Antibody variants against a winged helix-turn-helix regulator

The target was a winged helix-turn-helix transcriptional regulator from the Terrabacteria group.

Target sequence: MNDEFFQALASPYRREIIRLLKQKSLNAGEIASHFTISKPSVSRHLEVLRQAELVTVERRGTQLIYSVNLTVLQEMGMELIELVSTKERVSNEP

Starting antibody Fv, numbered sequentially along each chain: VH: QVQLQESGPGLVKPSQTLSLTCSFSGFSLSTSPFSAGWIRQPSGKGLEWLAHINYKDKKDYNPSLKSRLTISKDTSKNQVSLKITSVTAADTAVYFCAHNENETTDRYYWGQGTLVTVSS VL: DIQMTQSTSSLSASVGDRVTITCRASQSIEDDLNWYQQKPGKAVKLLIYYADDLQSGVPSRFSGSGSGTDYTLTISSLQQEDFATYFCQQTFDYPHTFGQGTKLEIK

All structures and outcomes here were predicted by computer, and none was checked by experiment.

The first step put glutamine in place of H:Asn54 in CDR-H2 (H: and L: mark the binder's heavy and light chains; target residues have no prefix). The predicted outcome for engagement of the target was a large loss. The asparagine had hydrogen-bonded to the backbone of Ser33 and Phe35 and rested against Thr36. The variant could not be placed reliably, perhaps because a longer side chain overshot those backbone groups.

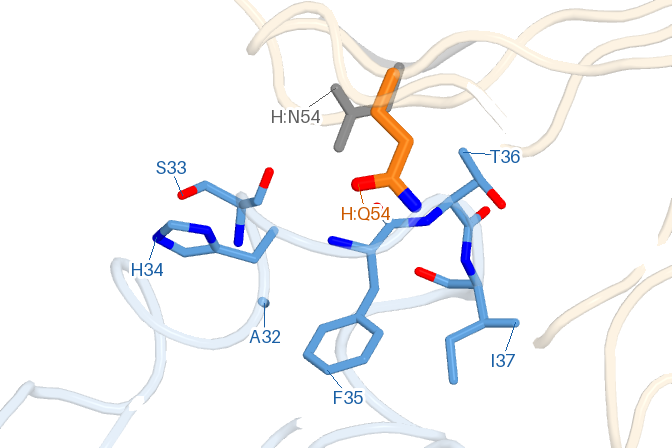
Glutamine (orange) in place of H:Asn54 (gray), overlaid on the parent's pose, with target residues Ala32 to Ile37 in blue. The close-ups each come from a single predicted structure, whose polar contacts are dashed; only those that persist from model to model count as bonds in the text.

Carrying glutamate in place of L:Tyr50 and glutamine in place of L:Phe92, the binder was expected to attach far less firmly. The tyrosine had lain against Arg44, and the phenylalanine against Ser11 and Pro12. With both rings gone, no dependable binding mode emerged, and neither substitution could be blamed separately.

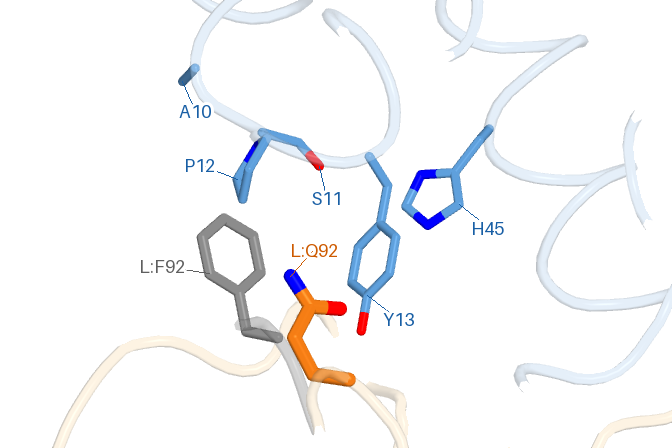
Glutamine in place of L:Phe92, with Ser11, Pro12 and Tyr13.

The mutant with aspartate in place of H:Thr104 was predicted to bind much less avidly than the parent sequence. This CDR-H3 threonine had bonded to Ser38 through its own backbone, which aspartate could also offer, so that contact did not explain why the variant lacked a trustworthy pose.

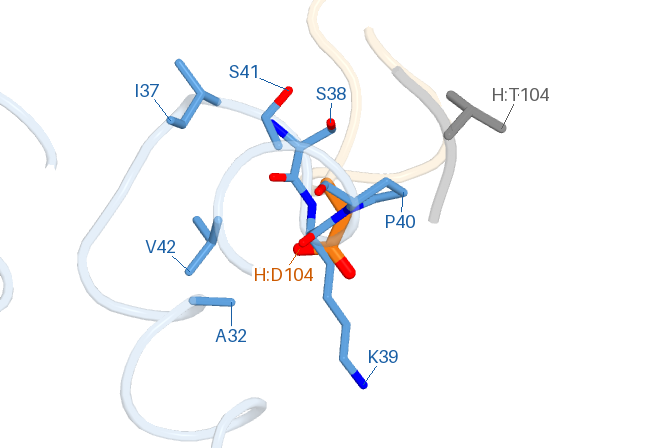
Aspartate in place of H:Thr104, overlaid on the parent's pose near Ser38, Lys39 and Pro40.

The computed outcome of serine in place of H:Asn54 was a large loss. The binder's placement was again uncertain. Since shorter and longer polar residues both fared badly, the backbone of Ser33 and Phe35 probably called for asparagine's particular reach.

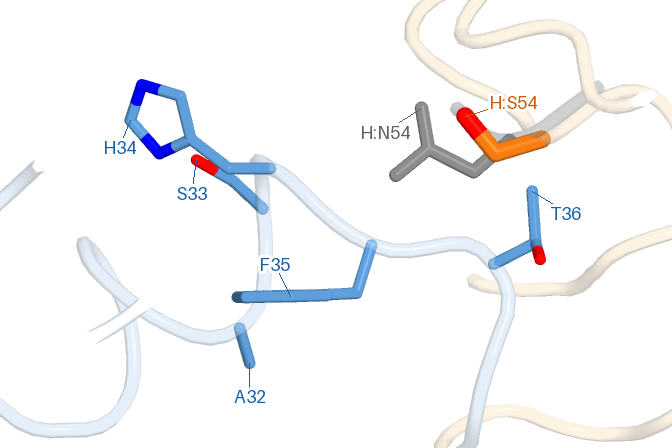
Serine in place of H:Asn54, with Ser33, Phe35 and Thr36.

With glutamine in place of H:Asn102, the binder was predicted to attach more firmly. The main-chain hydrogen bond with Lys39 remained, while the longer amide now bonded to the backbone of Ile37 and lay against Ser38. Next door, H:Glu103 gained a salt bridge with Lys39. Extra reach apparently suited this target loop, and the variant became the parent sequence.

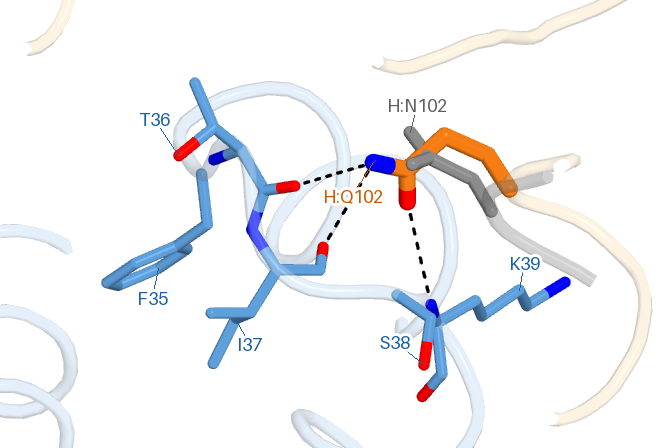
Glutamine in place of H:Asn102, with Ile37, Ser38 and Lys39.

The mutant with leucine in place of H:Glu103 and glutamate in place of L:Asp32 was expected to bind more avidly than its parent. Leucine traded the salt bridge for packing against Lys39, whose long hydrocarbon stem can accommodate a nonpolar neighbor. In CDR-L1, glutamate hydrogen-bonded to His45, which the shorter aspartate had only grazed. H:Asp106 also engaged Ser38, Pro40 and Arg44, while H:Lys56 left Ser33. Both substitutions were carried forward, their separate contributions unknown.

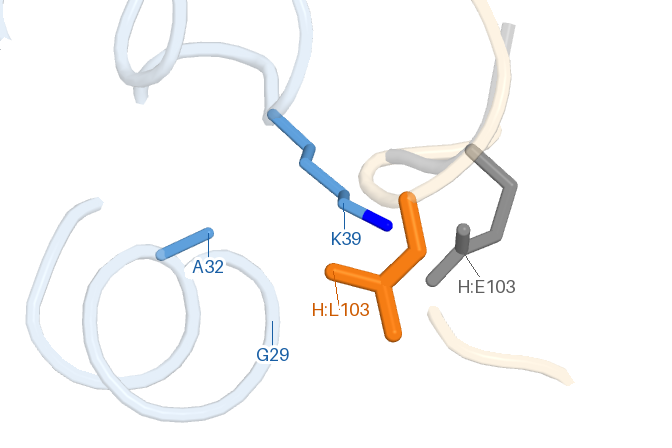
Leucine in place of H:Glu103, with Gly29, Ala32 and Lys39.

For glutamine in place of L:Glu32, the predicted result was a large loss of engagement. The hydrogen bond to His45 gave way to glancing contact with Ser41 and His45. H:Asp106 left Pro40 and L:Thr91 lost its backbone bond to Tyr13, although H:Lys56 returned to Ser33. Glutamine and glutamate are nearly the same size, so the negative charge probably mattered.

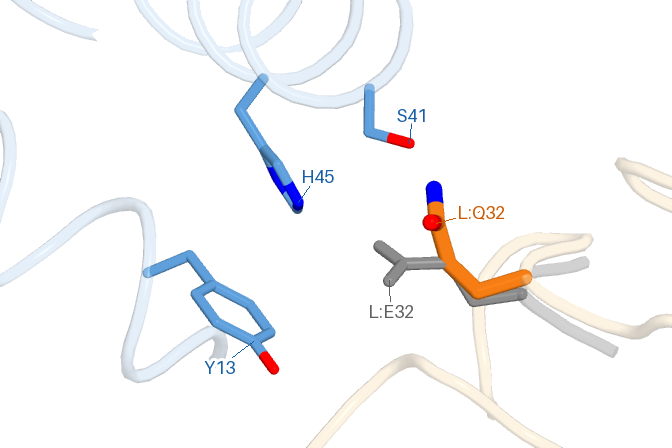
Glutamine in place of L:Glu32, with Tyr13, Ser41 and His45.

Carrying serine in place of H:Tyr55 and lysine in place of L:Tyr50, the binder was modelled as attaching far less firmly. The tyrosines had leaned on Ser33 and Arg44, respectively, and the variant found no convincing orientation. Lysine may have repelled Arg44, but the loss of either ring could also have contributed.

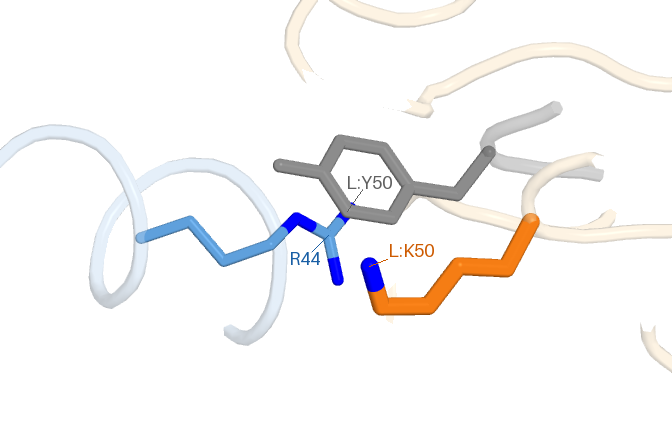
Lysine in place of L:Tyr50, overlaid on the parent's pose beside Arg44.

The mutant with tryptophan in place of L:Tyr50 and isoleucine in place of L:His96 was predicted to bind much less avidly than the parent sequence. Tryptophan stayed against Arg44 and added packing and a hydrogen bond with Ser41. However, isoleucine could not replace histidine's hydrogen bond to Tyr13, and H:Asp106 lost Pro40 and Arg44. The local gain was apparently outweighed, though either substitution could have been responsible.

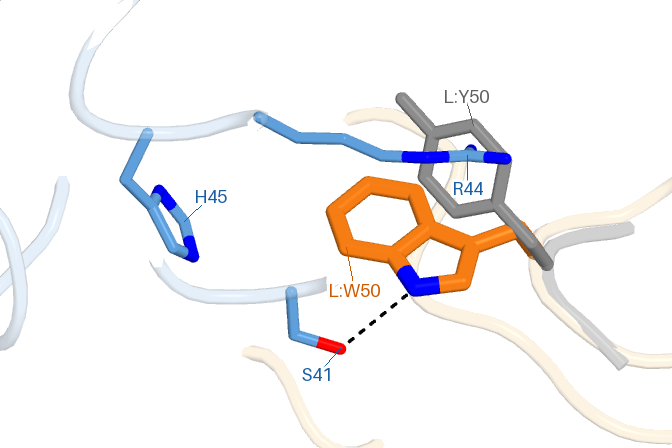
Tryptophan in place of L:Tyr50, with Ser41, Arg44 and His45.

The computed outcome of phenylalanine in place of L:Tyr50 was essentially no change. The ring still met Arg44 and also touched Pro40 and Ser41, suggesting that the hydroxyl was dispensable. The parent sequence kept tyrosine.

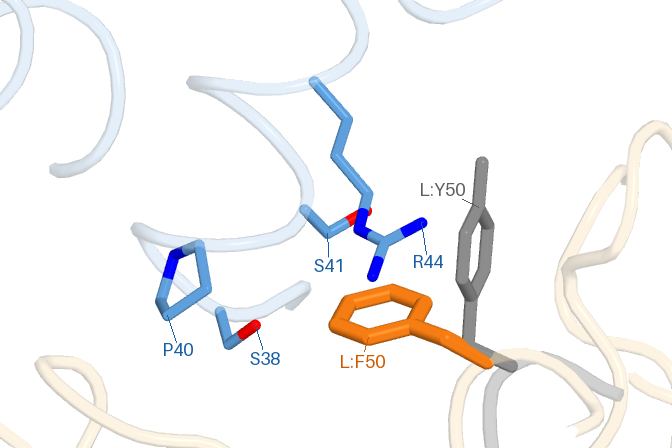
Phenylalanine in place of L:Tyr50, with Pro40, Ser41 and Arg44.

With glutamine in place of H:Asp106, the binder was expected to hold far less firmly. Aspartate had hydrogen-bonded to Ser38, pressed against Pro40 and formed a salt bridge with Arg44. The longer, neutral amide could not supply that charge pairing, a plausible reason why no reliable complex emerged.

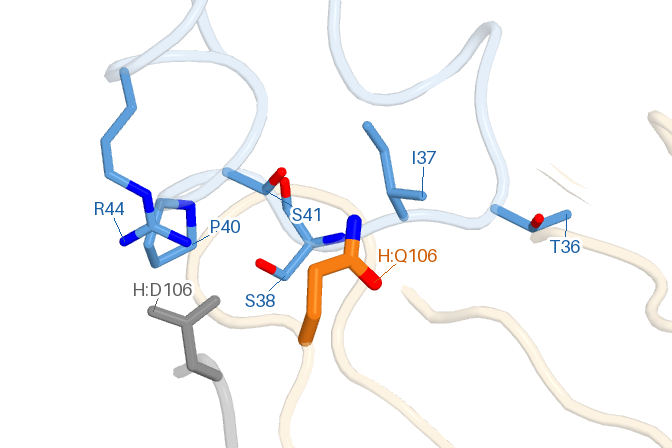
Glutamine in place of H:Asp106, overlaid on the parent's pose near Ser38, Pro40 and Arg44.

The mutant with leucine in place of H:Ile53 and tryptophan in place of L:Phe92 was predicted to bind less avidly than its parent. Leucine, like isoleucine, only brushed Thr36, while tryptophan spread from Ser11 onto Ala10 and Pro12. Meanwhile, H:Gln102 lost its bond to the Ala32 backbone, and H:Asp106 lost Ser38 and Pro40. The cost may have lain in CDR-H3, but could not be assigned to either substitution.

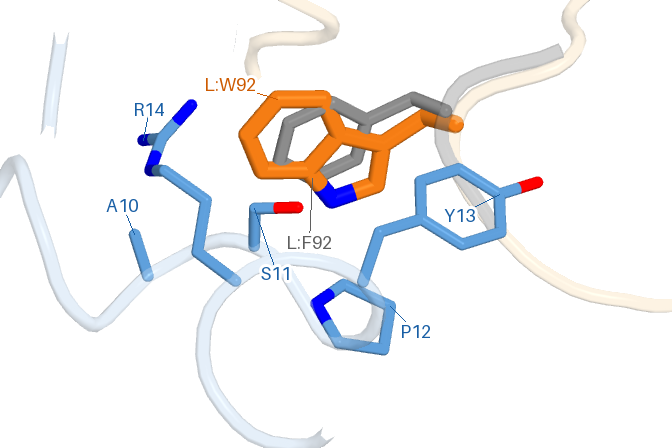
Tryptophan in place of L:Phe92, with Ala10, Ser11 and Pro12.

Glutamate in place of H:Gln102, together with serine in place of H:Thr105, gave a large predicted loss. Glutamine had by then bonded to the backbone of Ala32, Phe35 and Ile37, besides its main-chain link to Lys39. Glutamate kept no stable contact, probably because a carboxylate cannot donate hydrogen bonds to backbone carbonyls. H:Asp106 lost its partners too. Serine, like threonine, was marginal to the interface, though its role was not isolated.

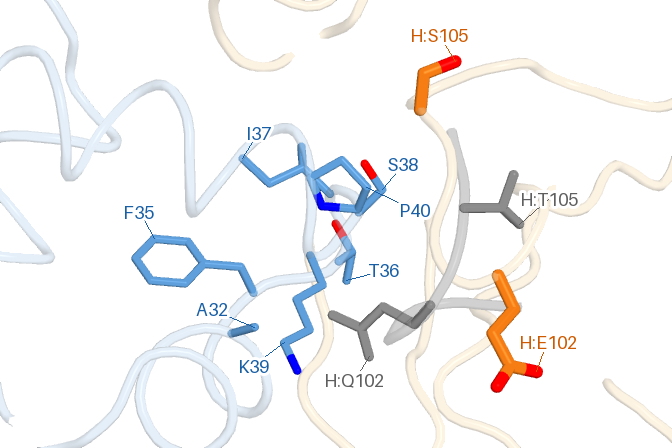
Glutamate in place of H:Gln102 and serine in place of H:Thr105, with Ala32 and Phe35 to Pro40.

Carrying methionine in place of L:Phe92, the binder was computed to attach far less firmly. Methionine still lay against Ser11, and H:Lys56 regained Ser33, so the contacts did not explain the drop.

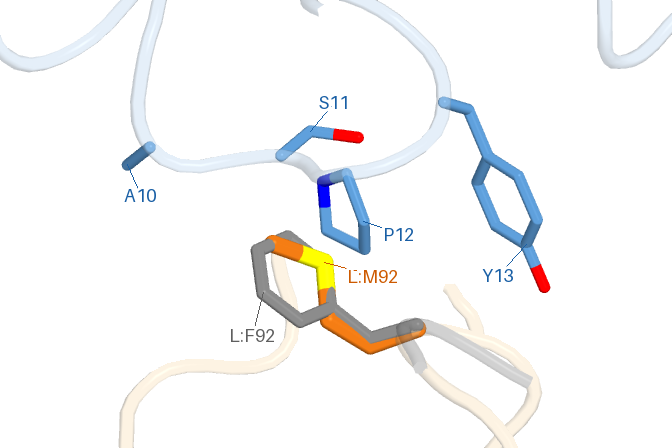
Methionine in place of L:Phe92, with Ala10 to Tyr13.

The mutant with isoleucine in place of H:Ser35 was expected to bind more avidly than the parent sequence. This CDR-H1 serine had hydrogen-bonded to the backbone of Thr36. Isoleucine instead nestled against Thr36 and Ile37, while H:His52 took up a bond to that backbone. H:Lys58 gained packing against Thr36 as H:Asn54 lost it. The benefit probably came from adding nonpolar contact while the target backbone stayed paired. This variant became the parent sequence.

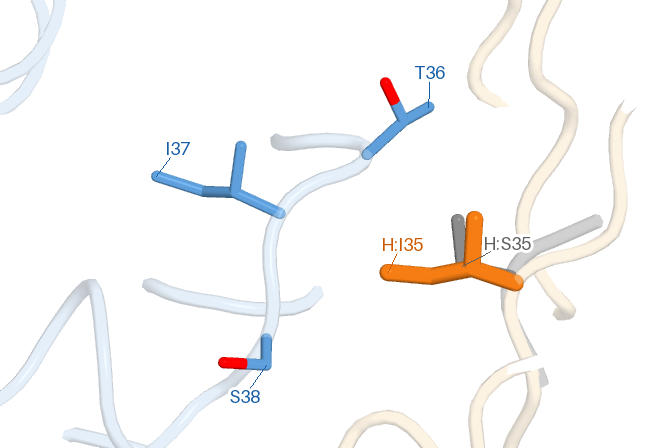
Isoleucine in place of H:Ser35, with Thr36, Ile37 and Ser38.

The predicted outcome of phenylalanine in place of L:Asp93 was no appreciable change. The ring kept contact with Pro12 and added Tyr13, but L:Thr91 and L:Tyr94 lost their hold on Tyr13, and L:Glu32 exchanged His45 for a salt bridge with Arg44. Gains and losses seemed to cancel, and aspartate was retained.

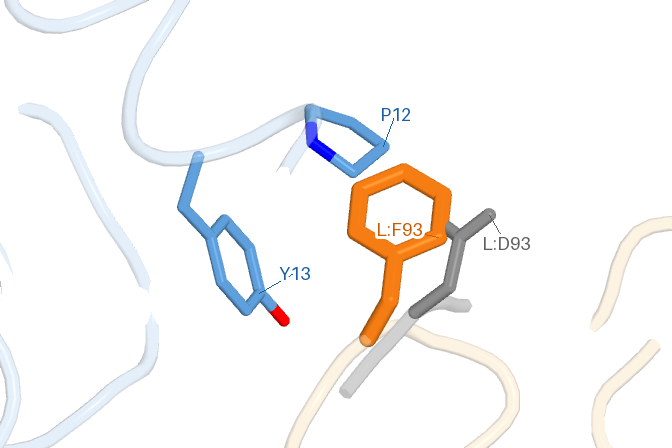
Phenylalanine in place of L:Asp93, with Pro12 and Tyr13.

With aspartate in place of H:Thr105 and threonine in place of H:Asp106, the binder was predicted to attach less firmly. H:Thr106 still touched Pro40 but lacked the bonds to Ser38 and Arg44, while H:Asp105, like its predecessor, only skimmed Ser38 and Pro40. An acid one position earlier apparently could not do the same job.

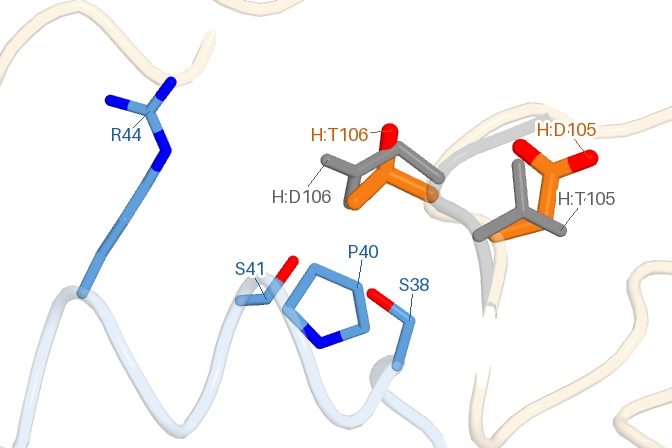
Aspartate in place of H:Thr105 and threonine in place of H:Asp106, with Ser38, Pro40 and Arg44.

The mutant with aspartate in place of L:Phe92 was expected to bind much less avidly than its parent. Packing against Ser11 and Pro12 dwindled to a faint touch on Pro12, and hydrogen bonds from H:His52 to Thr36, L:Glu32 to His45 and L:Thr91 to Tyr13 disappeared. Taken with the other replacements here, this suggested a preference for the size and shape of a phenyl ring.

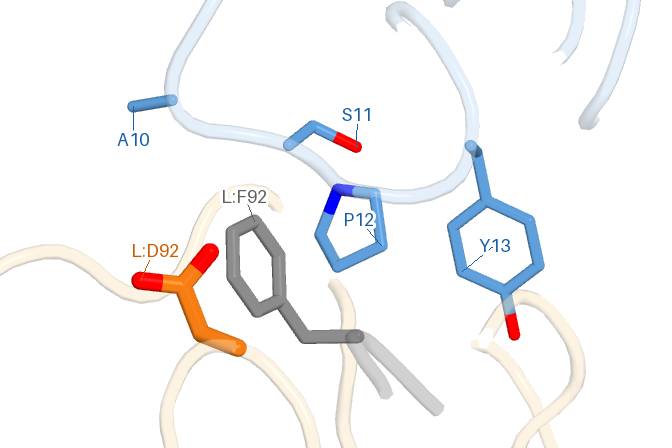
Aspartate in place of L:Phe92, with Ser11, Pro12 and Tyr13.

The best design overall carried H:Ile35, H:Gln102, H:Leu103 and L:Glu32. It had a confidently modelled interface and was predicted to bind far better than the start.

Final sequence: VH: QVQLQESGPGLVKPSQTLSLTCSFSGFSLSTSPFIAGWIRQPSGKGLEWLAHINYKDKKDYNPSLKSRLTISKDTSKNQVSLKITSVTAADTAVYFCAHNEQLTTDRYYWGQGTLVTVSS VL: DIQMTQSTSSLSASVGDRVTITCRASQSIEDELNWYQQKPGKAVKLLIYYADDLQSGVPSRFSGSGSGTDYTLTISSLQQEDFATYFCQQTFDYPHTFGQGTKLEIK

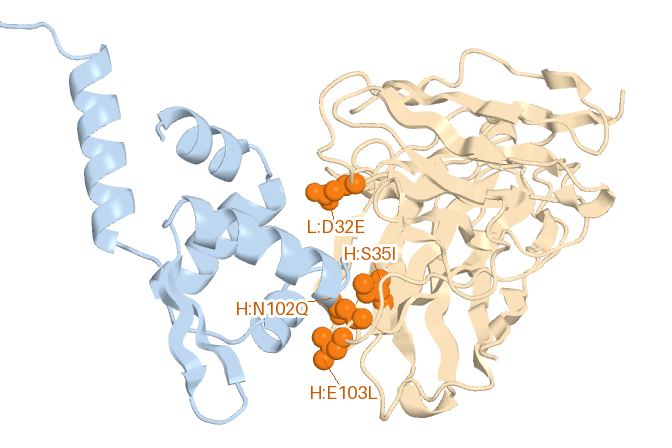
The final complex, with the target pale blue, the binder pale orange and the side chains that differ from the start as orange spheres.

Along the target's stretch from Ala32 to Lys39, the predictions favored amides of the right length to bond to backbone, namely H:Asn54 and H:Gln102. They also favored nonpolar packing by H:Ile35 against Thr36 and Ile37. H:Leu103 against Lys39 belonged to a favorable pair but was never tested alone. On the adjoining surface, they favored well-placed acids: H:Asp106 facing Ser38 and Arg44, and L:Glu32 facing His45. Rings completed the interface, with L:Phe92 over Ser11 and Pro12, L:His96 bonded to Tyr13, and either L:Tyr50 or L:Phe50 beside Arg44.

The predictions argued against resizing H:Asn54, neutralizing H:Asp106 or L:Glu32, replacing L:Phe92, or putting aspartate in place of H:Thr104. On the weaker evidence of paired substitutions, they also disfavored an acid in place of H:Gln102, a charged residue in place of L:Tyr50 and the loss of L:His96. Larger rings that added local contacts brought no predicted benefit in variants that lost hydrogen bonds elsewhere.